# A nanobody against a bacterial Nudix hydrolase domain

The surface this nanobody covers consists of two helical stretches and their adjoining loops on a bacterial Nudix hydrolase domain-containing protein. All structures and binding outcomes here come from computation, not experiment.

Target: MRDELIQIVDENNREIGTAPRRRMRAEVLIHRACYILVSNSAGELLLQRRTLTKDIYPGALEVAAGGVVLAGESYELSAARELAEELGICGVELRRRFDHFHDAPDNRVWGRVYTCTWDGRLILQPEEVSEAFFLPPAEALARCRCEPSTPDGRVILERLLAQPAGE

Starting nanobody: QVQLQESGGGLVQAGGSLRLSCVASGRISSTSLLVWFRQAPGKERKFVAAILRGSTAYAESVKGRFTISRDNAKNTVHLQMNSLKPEDTAVYYCHSFDLRTGQEYWGKGTQVTVSS

The stretches span target residues P137 to C146 and E158 to A162. Numbering is sequential along each chain, with no antibody scheme, so every residue named above 116 belongs to the target and the rest to the binder. Each mutant is made from, and compared with, the reference: the best design so far.

## CDR3 and the target's charged side chains

Q: Does F97Y push the binder's predicted affinity up or down?

A: Up. In CDR3, F97 lies against the target's R145 and E158. Tyrosine keeps that packing and adds a hydrogen bond to E158, a plausible source of the gain. Elsewhere, binder T31 and S55 pick up contacts, while L33, V35 and A50 shed some. F97Y joins the reference.

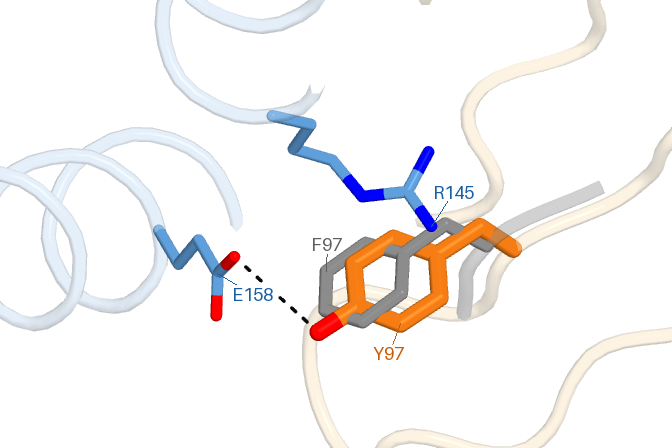
F97Y beside target R145 and E158, with the old side chain gray, the new one orange and target residues blue. Each close-up shows one of several predicted models, with close polar atoms joined by dashes; the discussion ignores those that don't recur across predictions.

## The CDR loops along the two helices

Q: Could R53W cost the binder some of its grip?

A: Yes, the modelled grip loosens sharply. R53, in CDR2, hydrogen-bonds to the backbone of target L161, A162 and Q163, and the mutant has no dependable pose. A rigid tryptophan probably cannot replace arginine's reach and multiple hydrogen-bond donors.

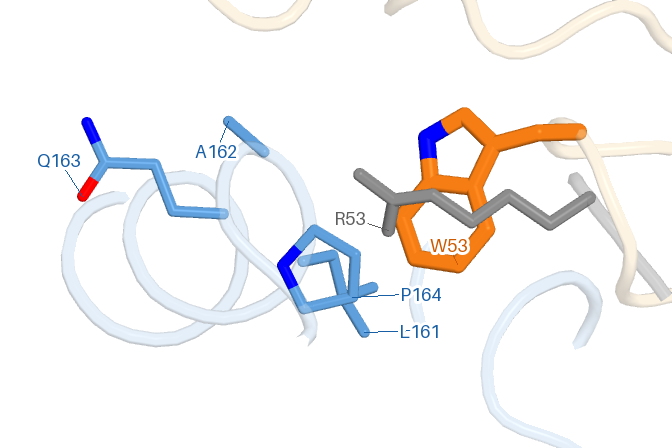
R53W near target L161, A162, Q163 and P164.

Q: Is it true that L33R leaves binding unaffected?

A: No, predicted binding drops steeply. L33, in CDR1, rests on target A138 and L141. The mutant cannot be placed with confidence, perhaps because it brings a long, charged side chain to a nonpolar patch near the positive R145.

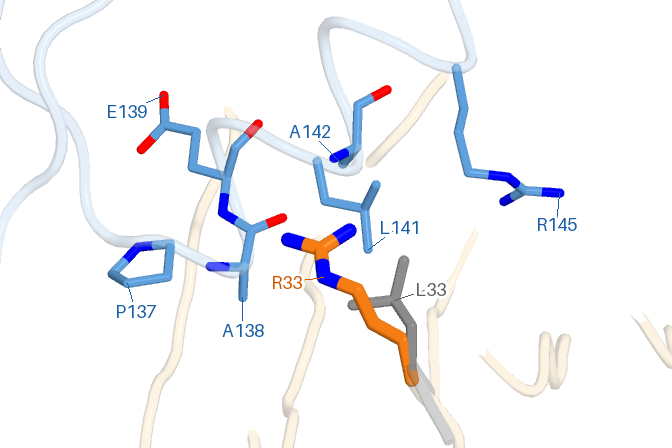
L33R laid onto the earlier pose, with target A138, L141, R145 and neighbors.

Q: Is the mutant with L33T and Y58L a stronger binder?

A: No, it is predicted to be much weaker, with an uncertain pose. Threonine is shorter and more polar than the leucine that meets A138 and L141, while Y58 in CDR2 only grazes target E139. Position 33 is the likelier cause, but the pair leaves that unproven.

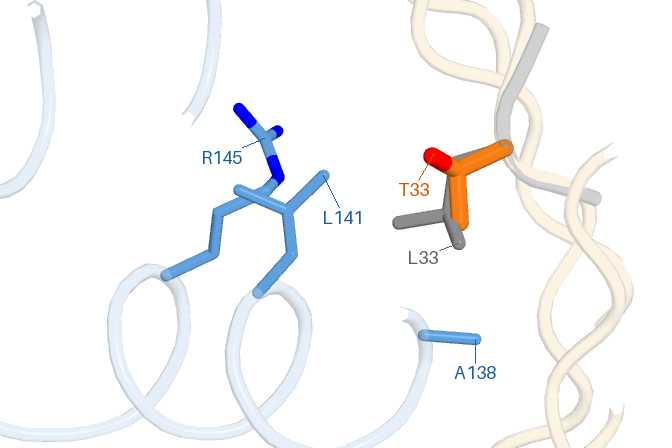
L33T with target A138, L141 and R145.

Q: If the L99P mutant were made, would it lose grip?

A: Yes, its computed grip loosens greatly. L99, in CDR3, spans both helices, touching target L141, E158, L161 and A162. No reliable pose emerges with proline, which probably gives up that reach and may also distort the loop.

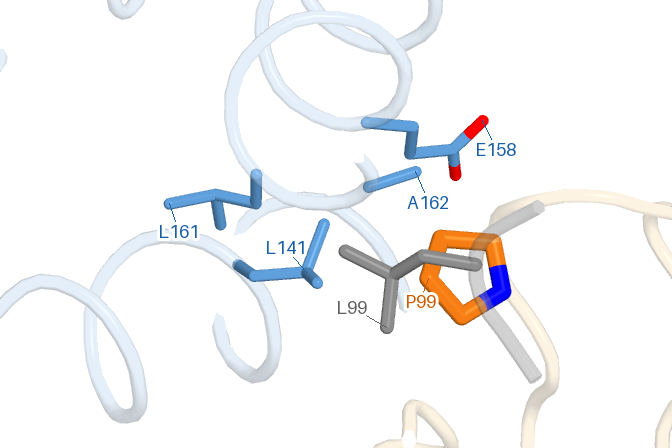
L99P with target L141, E158, L161 and A162.

Q: Should I expect T31I with R53S to boost binding?

A: No, expect a decline. In the reference, T31 of CDR1 touches target A162 and R53 bonds to the nearby backbone. The mutant's placement is unclear. Serine seems too short to keep those bonds, though isoleucine's extra bulk could also contribute.

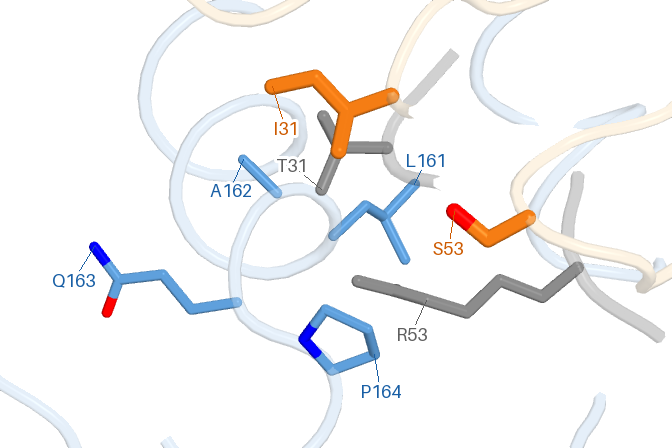
R53S and T31I near target L161, A162, Q163 and P164.

Q: Which way does A57K move predicted affinity?

A: Far down. A57, in CDR2, sits against target A138 and E139. Lysine might seem a good partner for the glutamate, yet the mutant finds no convincing pose, suggesting too little room for a long side chain.

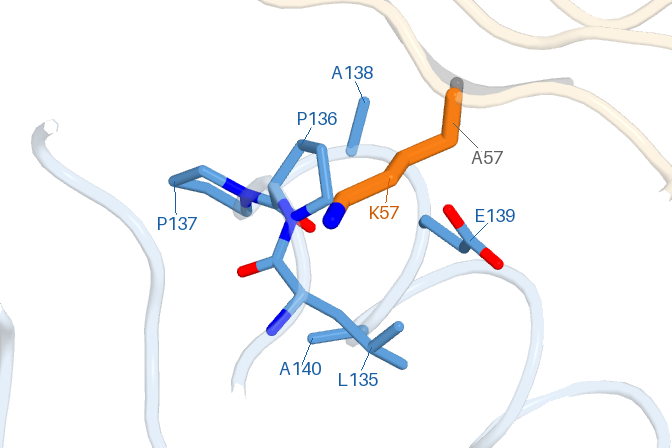
A57K laid onto the earlier pose, with target L135 through A140.

Q: Could R53I with Y97W weaken the binder's hold?

A: Yes, the predicted hold is far weaker, and the pose is unresolved. Isoleucine cannot make R53's bonds to the target backbone. Tryptophan enlarges the ring against R145 and lacks the hydroxyl that bonds to E158. Either loss could explain the result.

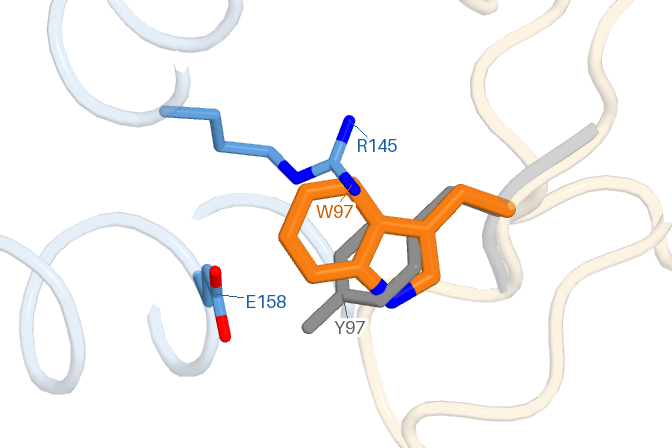
Y97W laid onto the earlier pose, with target R145 and E158.

Q: Do L33V and Y58H together leave binding as it is?

A: No, computed binding falls heavily, with no trustworthy pose. Valine stays nonpolar but may not reach A138 and L141 as leucine does. The binder also loses Y58, which skims E139, so length at position 33 remains only a possible explanation.

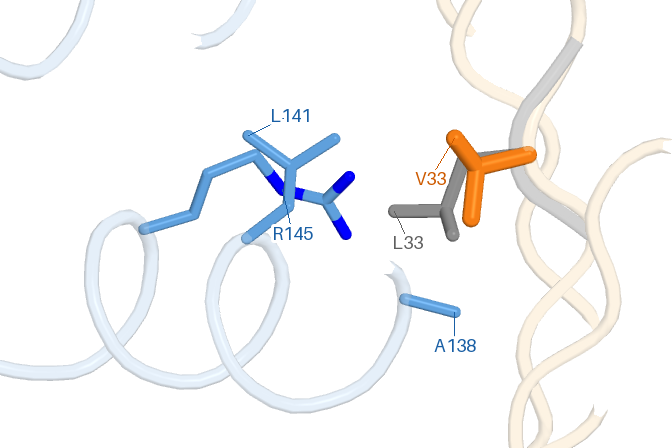
L33V with target A138, L141 and R145.

Q: Does S30R with L52F make a stronger binder?

A: Yes, stronger in the prediction. In CDR2, L52 touches only target L161, whereas F52 covers A138, L141 and L161, although binder L33 loses touch with A138. Position 30, in CDR1, makes no lasting contact either way. The ring bridging both helices is the likelier contributor, but neither substitution is tested alone. Both enter the reference.

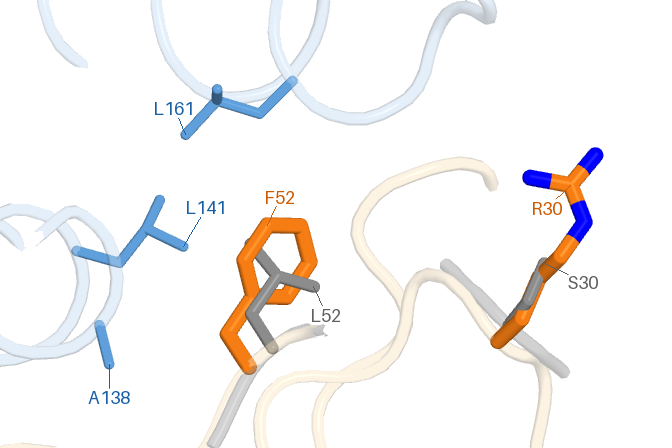
L52F and S30R, with target A138, L141 and L161.

Q: Would a T31V mutant lose grip?

A: No, its modelled grip tightens. Both threonine and valine touch target A162, and swapping a hydroxyl for a methyl at similar size plausibly suits that nonpolar neighbor. Elsewhere, binder H95 gains a hydrogen bond to R145. T31V is carried forward.

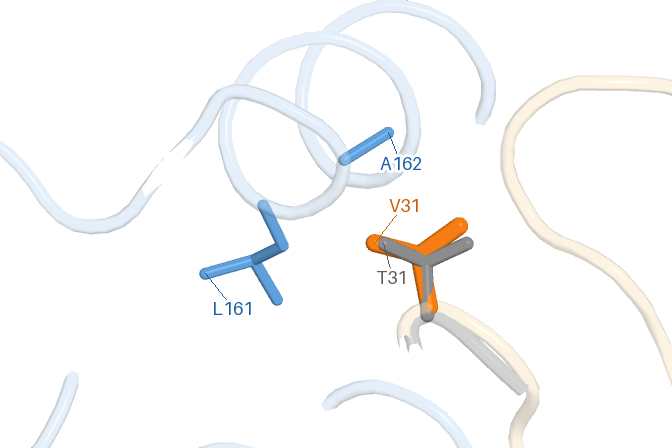
T31V beside target L161 and A162.

## The rim of the site

Q: Should R53T with R100Y improve binding?

A: No, a decline is predicted. R53 now bonds to the backbone of target L161 and Q163, while T53 makes no steady contact. In CDR3, R100 bonds to the backbone of A162, where Y100 merely packs. Losing these hydrogen bonds probably matters, though each substitution's share is unknown.

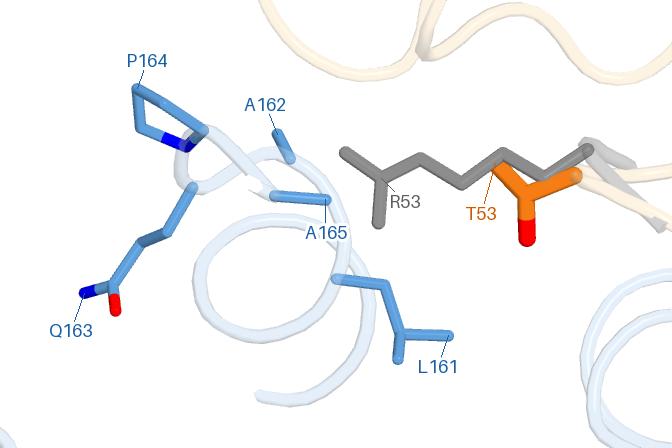
R53T near target L161 through A165.

Q: Do A57G and G102K together raise or lower predicted affinity?

A: They raise it. In CDR3, G102 has no stable contact, but K102 forms a salt bridge with target E158. G57 only brushes A138 and E139, where alanine packs, while binder L33 and A50 regain contact with A138. The charge pair, a closer fit, or both may be responsible. The reference takes both substitutions.

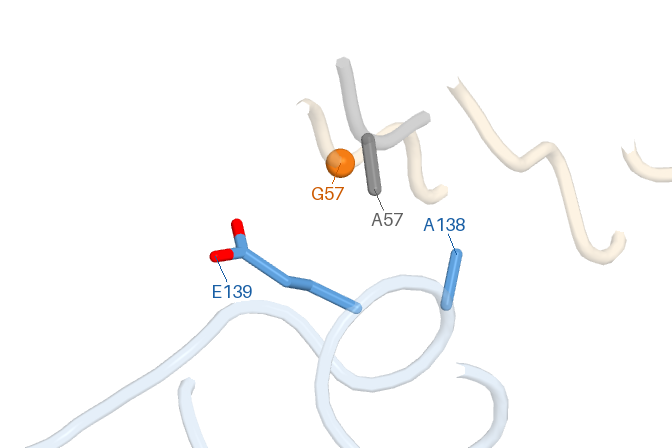
A57G beside target A138 and E139.

## The nonpolar patch and its borders

Q: Could L33K cost the binder some grip?

A: Yes, a great deal in the model. Leucine touches target A138 and L141, whereas lysine keeps only L141 and puts positive charge near R145. Binder Y97 gains a hydrogen bond to R145, but H95 loses its own and E104 loses its salt bridge there. Charge repulsion is a likely cause and also fits L33R.

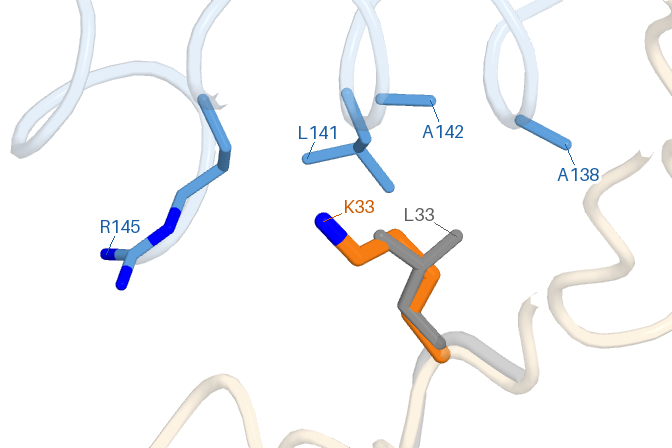
L33K with target A138, L141, A142 and R145.

Q: Is binding unaffected by F52W with R53Y?

A: No, predicted binding drops. W52 keeps phenylalanine's contacts and adds target P137, but Y53 loses arginine's backbone bonds and finds no steady partner. The binder's V31 contact with A162 and K102 salt bridge with E158 also disappear. The broader packing apparently cannot offset these losses, though tryptophan is not tested alone.

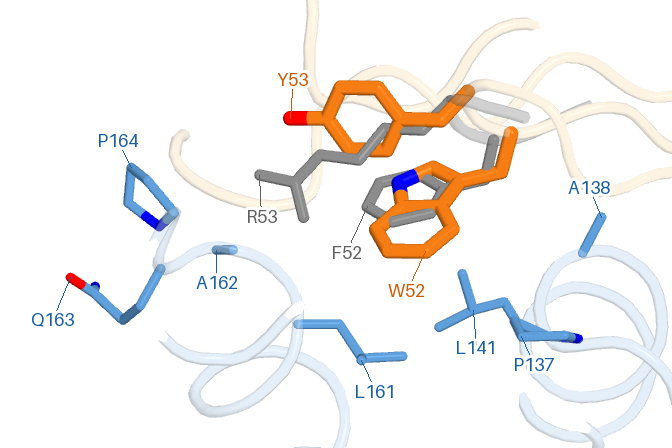
F52W and R53Y, with target P137, A138, L141 and L161 through P164.

## What the target wants

The best design overall carries S30R, T31V, L52F, A57G, F97Y and G102K. It is predicted to bind far better than the start, with a confidently modelled interface.

Final nanobody: QVQLQESGGGLVQAGGSLRLSCVASGRISRVSLLVWFRQAPGKERKFVAAIFRGSTGYAESVKGRFTISRDNAKNTVHLQMNSLKPEDTAVYYCHSYDLRTKQEYWGKGTQVTVSS

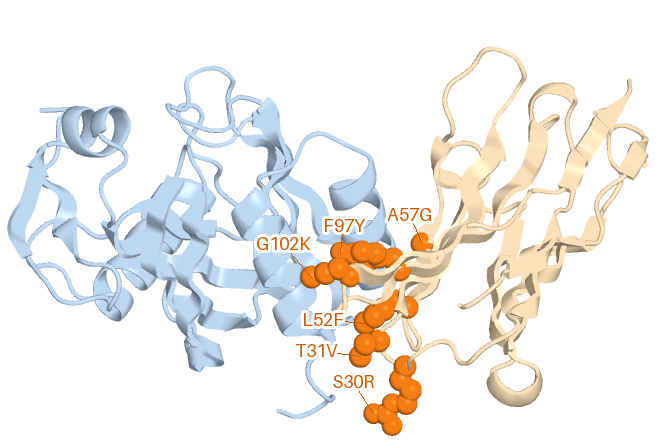
The final complex, with the target pale blue, the binder pale orange and side chains that differ from the start as orange spheres.

The predictions favor nonpolar cover for target A138, L141, L161 and A162, supplied by leucines at binder positions 33 and 99, phenylalanine at 52 and valine at 31. Framework F37 and F47 extend that cover to C146 and A142, though neither is varied here.

Around this patch, they favor matched polar partners. Binder Y97 and K102 engage target E158, H95 and E104 engage R145, and R53 reaches the backbone of L161 and Q163. Position 57 appears to need a small residue.

The predictions argue against positive charge at 33, proline at 99 and lysine at 57. Shortening L33 also looks risky, although it is tried only alongside changes at 58. Every mutant lacking R53 fares worse, with R53W isolating the effect, so that arginine is best kept.